Engineer: The target is CheC, a bacterial chemotaxis protein. The site is a mostly helical surface where hydrophobic side chains sit among acidic ones, and the binder is a nanobody.

Target sequence: MFLLSELEEDALKEFFNLGLGMAADSLSQMVHNEVLLKLPKLKVVPYEEATRMLSAGQDEKLVAVRQTFKGELMGTALLVFPGSESLELVRTLLSEDMALEVLAELEQETLLDVGNVILNAFLESFTQMLRLEFEFEEAEFLRGSSRFLLDITSHVAVQGDELVEQATDNDRAFVLMMDFKTSDEENTQHTLSGFVVLLFSKPAMLTLKRELALILANL

Starting nanobody: DVQLVESGGGLVQAGGSLRLSCAASGFTIKHYYMYWGRQAPGKGREWVSGITRRTDKPAYAKSVKGRFTISRDNAKNTLYLQMNNLKPEDTALYYCARKESLINAEEYWGQGTQVTVSS

How do they meet?

Analyst: All structures and binding changes here are computed predictions, unconfirmed by measurement. Numbering is sequential along each chain, not an antibody scheme. The binder's CDR2 meets target Glu109 and Asp113, while CDR3 lies across target Met30, Leu106, Thr110 and Val114.

Engineer: Is Leu102Pro favourable or unfavourable for binding?

Analyst: Unfavourable, as predicted against the starting design. In CDR3, Leu102 rests against target Leu106, Glu109 and Thr110, and its backbone hydrogen-bonds to Asp113. Proline loses that bond and the Thr110 contact, plausibly because it has a compact ring and no amide hydrogen. New contacts appear elsewhere, but binder Thr55 also loses its bonds to target Glu109.

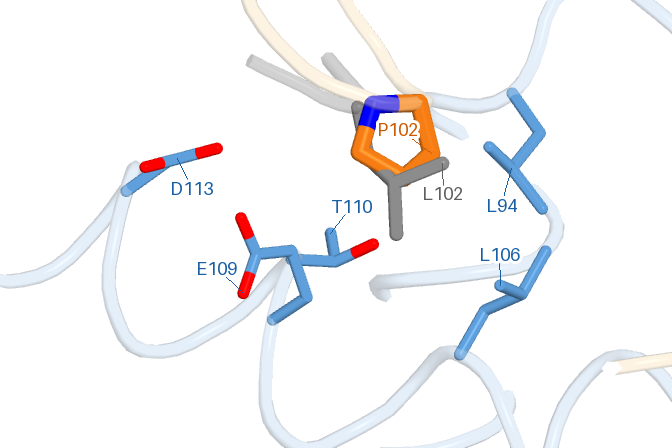
Leu102Pro, with the old side chain gray, the new one orange, and target residues including Leu106, Thr110 and Asp113 blue. In every panel, a dashed line is a polar contact in that particular model; the text counts only contacts that most of the models share.

Engineer: Does Tyr35Leu/Arg54Trp compromise recognition of the target?

Analyst: Yes, predicted recognition suffers. In CDR2, Arg54 forms salt bridges with target Asp113 and Glu138. Tryptophan reaches target Asn116 and hydrogen-bonds to Asp113, but has no charge, and binder Arg53 loses its salt bridge too. In CDR1, Leu35 gives up a faint contact with target Glu96. Lost charge pairing is a likely cause, though neither change is isolated.

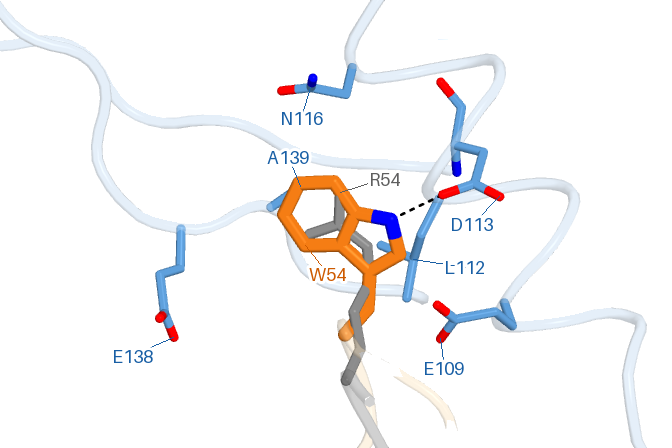
Arg54Trp beside target Glu109, Leu112, Asp113, Asn116 and Glu138.

Engineer: Weaker or stronger: the binder with Asn104Leu?

Analyst: Much weaker, by prediction, with no reliable placement on the target. Asn104 in CDR3 only grazes target Met30, so its contacts don't explain so large a loss.

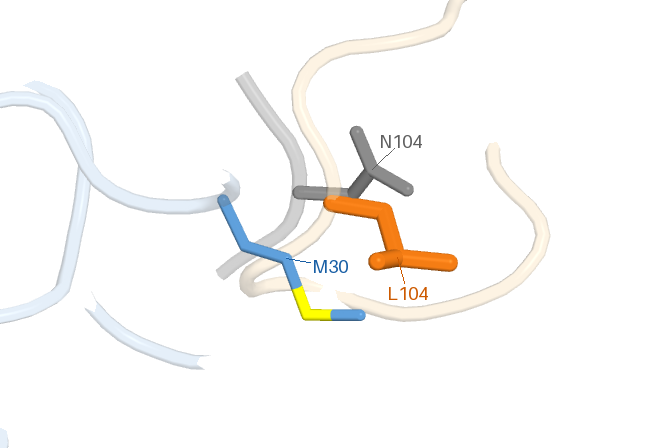
Asn104Leu beside target Met30.

Engineer: Is Arg54Asn/Thr55Arg/Ile103Glu/Ala105Ser favourable or unfavourable?

Analyst: Strongly unfavourable in the model, and the bound arrangement is uncertain. The mutant removes Arg54's charge and the Thr55 hydroxyl that bonds to target Glu109. In CDR3, it makes Ala105 polar beside target Val31, and puts an acid where Ile103 nestles among target Met30, Thr110, Asp113 and Val114. Any of these could contribute.

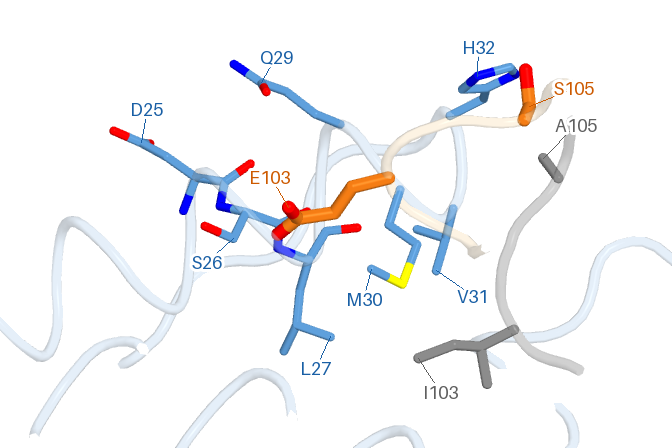
Ile103Glu and Ala105Ser laid onto the earlier design's pose, near target Leu27, Met30, Val31 and His32.

Engineer: Does Pro58Asn compromise recognition?

Analyst: No, predicted recognition improves, and this becomes the best design so far. Either residue at this CDR2 position just brushes target Glu105, so contacts offer no explanation. Removing proline may let the backbone settle more comfortably.

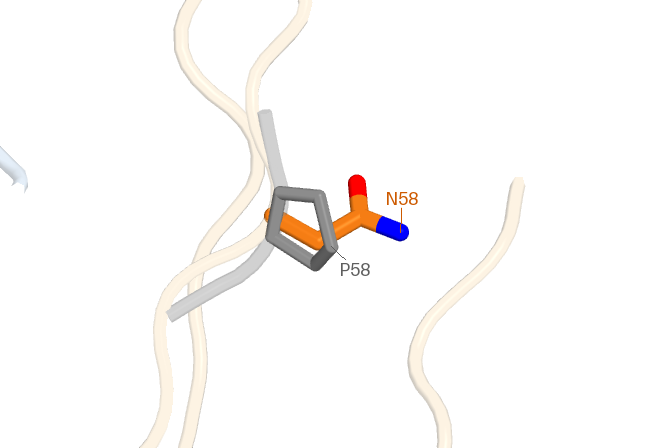
Pro58Asn, with no target residue close enough to be drawn.

Engineer: With Asn58 carried forward, is binding weaker or stronger after Asn104Phe?

Analyst: Weaker, the model suggests. Binder Asn104 now lies against target Met30, and phenylalanine does the same without gaining a partner. Since leucine also fares poorly, bulky hydrophobic side chains here may disturb the loop.

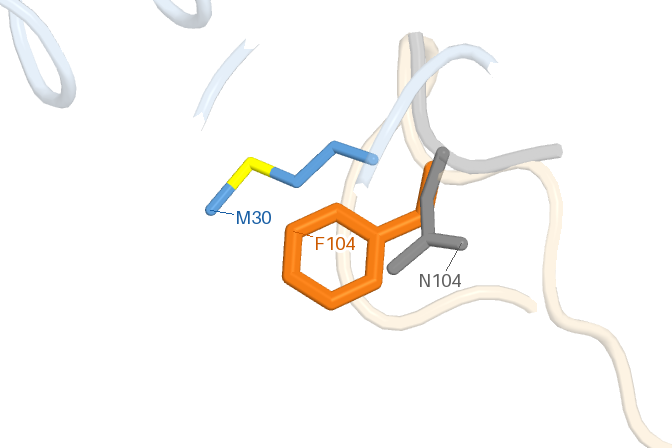
Asn104Phe beside target Met30.

Engineer: Is Arg53Leu/Asn104Thr favourable or unfavourable?

Analyst: Neither; it looks neutral in the prediction and isn't kept. In CDR2, Leu53 loses the salt bridge to target Asp113 but retains the backbone bond to Glu109. Binder Thr104 touches target Met30 more lightly. Unless the changes offset each other, Arg53's charge seems dispensable.

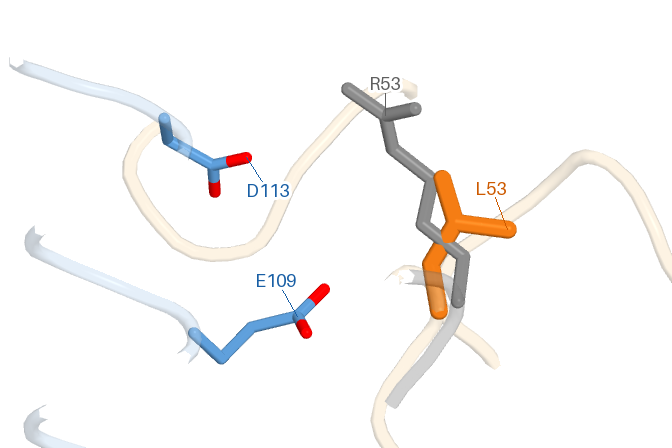
Arg53Leu beside target Glu109 and Asp113.

Engineer: Does Arg53Tyr/Ile103Tyr/Ala105Tyr/Glu106Pro compromise recognition?

Analyst: Yes, severely in the prediction, which finds no dependable complex. Binder Ile103 and Ala105 normally sit against the target's Met30 region, where tyrosines may be too large. The mutant also removes Arg53's charge and puts proline into CDR3 near target His32, so the cause can't be assigned.

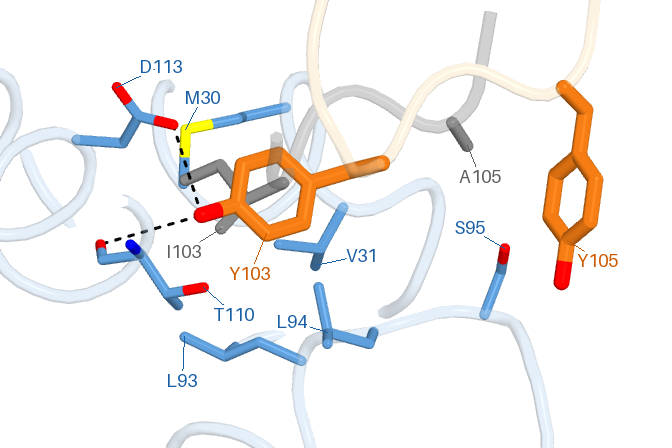
Ile103Tyr and Ala105Tyr with target Met30, Val31, Leu94, Thr110 and Asp113.

Engineer: Weaker or stronger with Arg54Lys/Thr55Ile/Ser101Arg/Asn104Thr?

Analyst: Predicted weaker. Binder Lys54 lacks arginine's salt bridge to target Asp113 and its contacts with Leu112 and Asn116. Binder Ile55 adds packing but loses the side-chain bond to target Glu109, and Thr104 eases away from target Met30. In CDR3, Arg101 gains a salt bridge to target Asp113 and a hydrogen bond to Asn116, apparently too little to compensate.

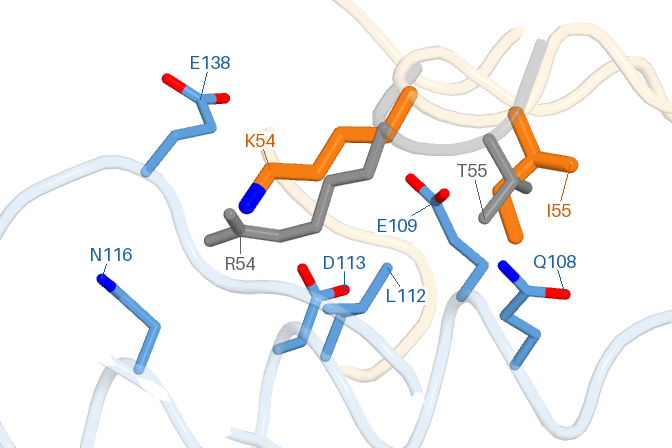
Arg54Lys and Thr55Ile beside target Gln108, Glu109, Leu112 and Asp113.

Engineer: Is Thr55His alone favourable or unfavourable?

Analyst: Unfavourable, as modelled. Binder Thr55 holds target Glu109 through both backbone and hydroxyl, whereas histidine makes no lasting target contact. Other contacts shift, and binder Arg53 loses its backbone bond to that glutamate. Threonine's small polar side chain probably helps the loop cradle the acid, which fits the isoleucine mutant too.

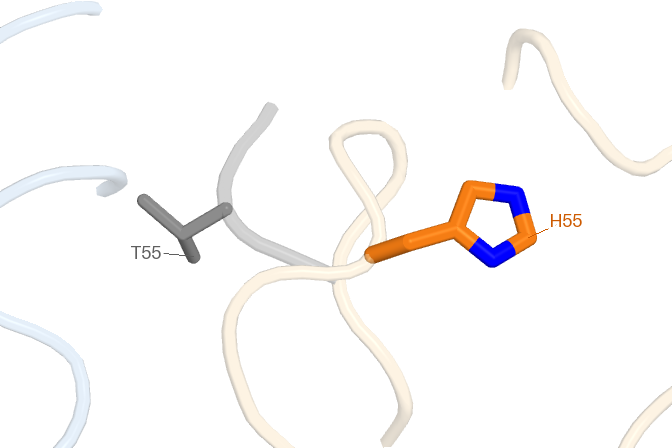
Thr55His, with the old binder laid onto the new pose and no target residue close enough to be drawn.

Engineer: Does Arg54Ala compromise recognition?

Analyst: Yes, it is expected to. Alanine keeps the backbone bond to target Glu109 but loses the Asp113 salt bridge and the packing against Glu109, Leu112 and Asn116. This single change suggests that arginine's side chain matters, probably for both reach and charge.

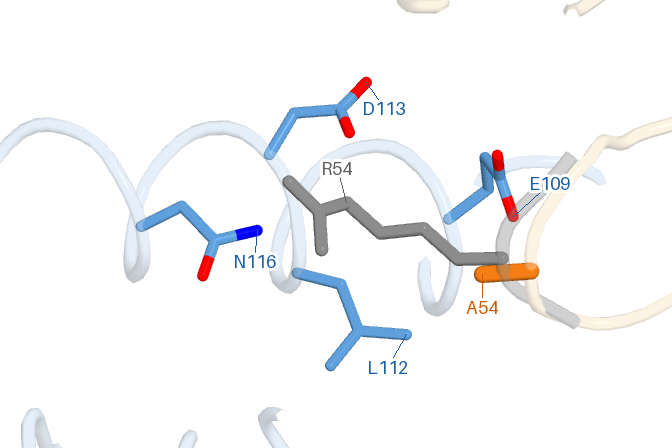
Arg54Ala beside target Glu109, Leu112, Asp113 and Asn116.

Engineer: Weaker or stronger: the binder with Arg53Ala/Leu102Ile?

Analyst: Stronger in the prediction, making it the best design so far. Binder Ala53 gives up the salt bridge to target Asp113 but keeps its backbone bond to Glu109. Binder Ile102 preserves leucine's contacts with target Leu94, Leu106, Glu109 and Asp113, and adds Thr110, which leucine no longer presses against in the Asn58 design. Branching nearer the backbone may fit better, though either change could be responsible.

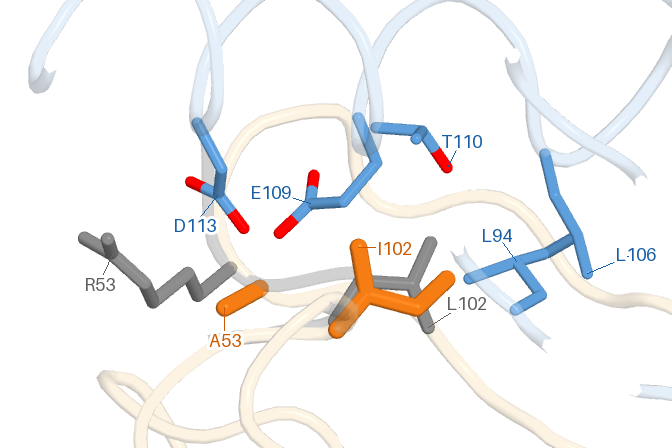
Leu102Ile and Arg53Ala with target Leu94, Leu106, Glu109, Thr110 and Asp113.

Engineer: Building on that, is Ala53Ser/Asn58Pro/Ile102Pro/Glu106Asp favourable or unfavourable?

Analyst: Predicted to be highly unfavourable. Binder Pro102 loses the backbone bond to target Asp113 and the packing against Leu94, Leu106 and Thr110, while its neighbour Ile103 slips off target Asp113 and Val114. The helpful change at binder position 58 is also undone. Ser53 and Asp106 gain hydrogen bonds to target Glu109 and His32 respectively, but the losses seem to dominate.

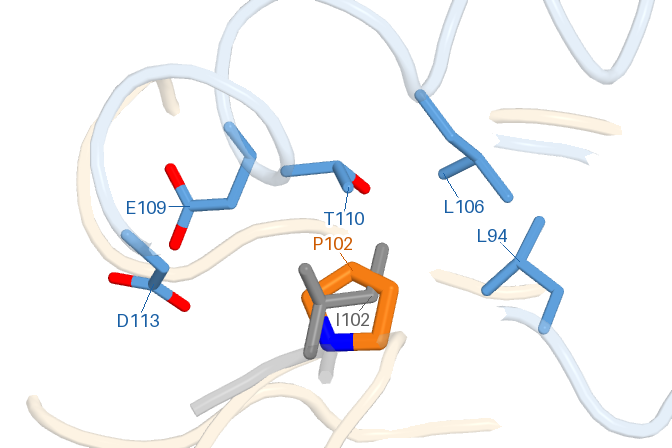
Ile102Pro with target Leu94, Leu106, Glu109, Thr110 and Asp113.

Engineer: Does Ala53Glu/Ile103Tyr compromise recognition?

Analyst: Yes, predicted recognition falls sharply, leaving no trustworthy pose. Binder Glu53 would bring negative charge near target Glu109 and Asp113, and Tyr103 may overfill the space between target Met30, Thr110 and Val114. Both explanations are plausible, and neither is isolated.

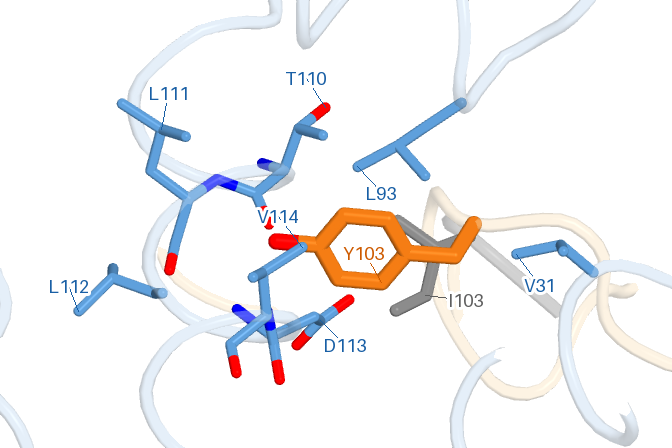
Ile103Tyr laid onto the earlier design's pose, near target Val31, Leu93, Thr110, Asp113 and Val114.

Engineer: Weaker or stronger with Ala53Gly/Arg54Lys/Ile102Leu/Asn104Phe?

Analyst: Far weaker, as computed. Binder Lys54 keeps the salt bridge this time but loses target Leu112, and Leu102 loses target Thr110. Binder Gly53 and Phe104 retain the existing contacts. These modest losses don't fully explain the drop, although Phe104 is unfavourable by itself and glycine may loosen CDR2.

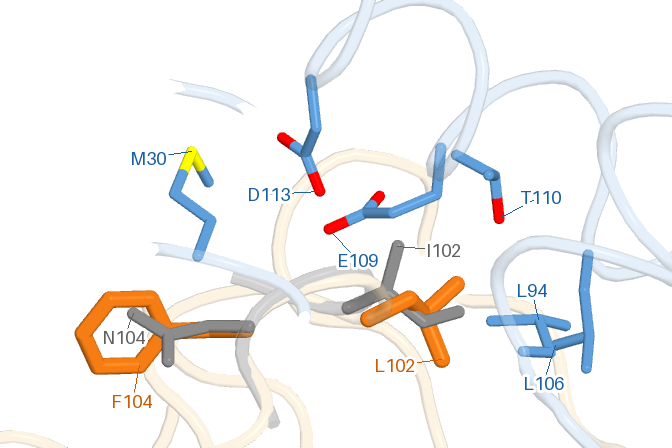
Ile102Leu and Asn104Phe with target Met30, Leu94, Leu106 and Thr110.

Engineer: Is Ile29Leu/Tyr35Lys/Lys57Thr/Glu106Asp favourable or unfavourable?

Analyst: Favourable in the prediction, so all four changes are kept. In CDR1, Lys35 forms a salt bridge with target Glu96, where tyrosine has no stable contact. In CDR3, the shorter Asp106 turns a glancing touch on target His32 into a hydrogen bond. Binder position 29 stays off the target, and position 57 still only skims target Glu105.

Elsewhere, binder Asn104 loses its packing on target Met30, while Trp47 and Glu107 of the binder come close to target Glu96. Lys35 may ease the repulsion between those two acids, but no single change can take the credit.

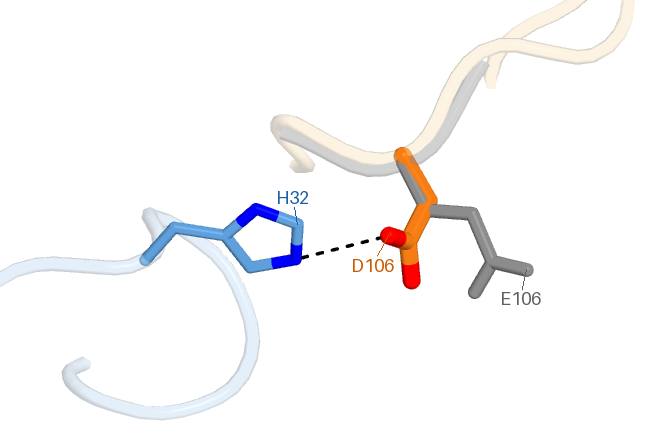
Glu106Asp beside target His32.

Engineer: Which design is best overall?

Analyst: That last mutant, which differs from the start by Ile29Leu/Tyr35Lys/Arg53Ala/Lys57Thr/Pro58Asn/Leu102Ile/Glu106Asp. It is predicted to bind far better than the starting nanobody, with a confidently modelled interface.

Final sequence: DVQLVESGGGLVQAGGSLRLSCAASGFTLKHYYMKWGRQAPGKGREWVSGITARTDTNAYAKSVKGRFTISRDNAKNTLYLQMNNLKPEDTALYYCARKESIINADEYWGQGTQVTVSS

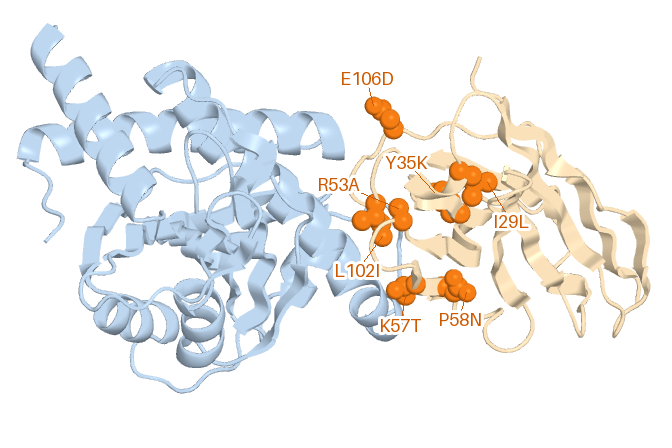
The whole final complex, with the target pale blue, the binder pale orange, and side chains that differ from the start as orange spheres.

Engineer: What does this target want from a binder?

Analyst: The predictions favour a CDR2 that holds target Glu109 through the backbone of positions 53 to 55 and the Thr55 hydroxyl, with Arg54 reaching target Leu112 and Asp113. Alanine suffices at binder position 53, and asparagine is preferred to proline at 58.

In CDR3, they favour branched hydrophobic side chains: Ile102 against target Leu94, Leu106 and Thr110, with its backbone bonded to Asp113, and Ile103 against target Met30 and Val114. The binder's small Ala105 pairs backbone to backbone with target Met30.

Around that core, the best design sets framework Trp47 against target Met98 and Val102, and matches binder Lys35, Lys65 and Asp106 with target Glu96, Glu105 and His32 respectively.

On the binder, the predictions argue against proline at 102, leucine or phenylalanine at 104, and replacing Arg54 or Thr55. Acid at 53 or 103 and tyrosine at 103 or 105 also look risky, although that evidence comes only from combined changes.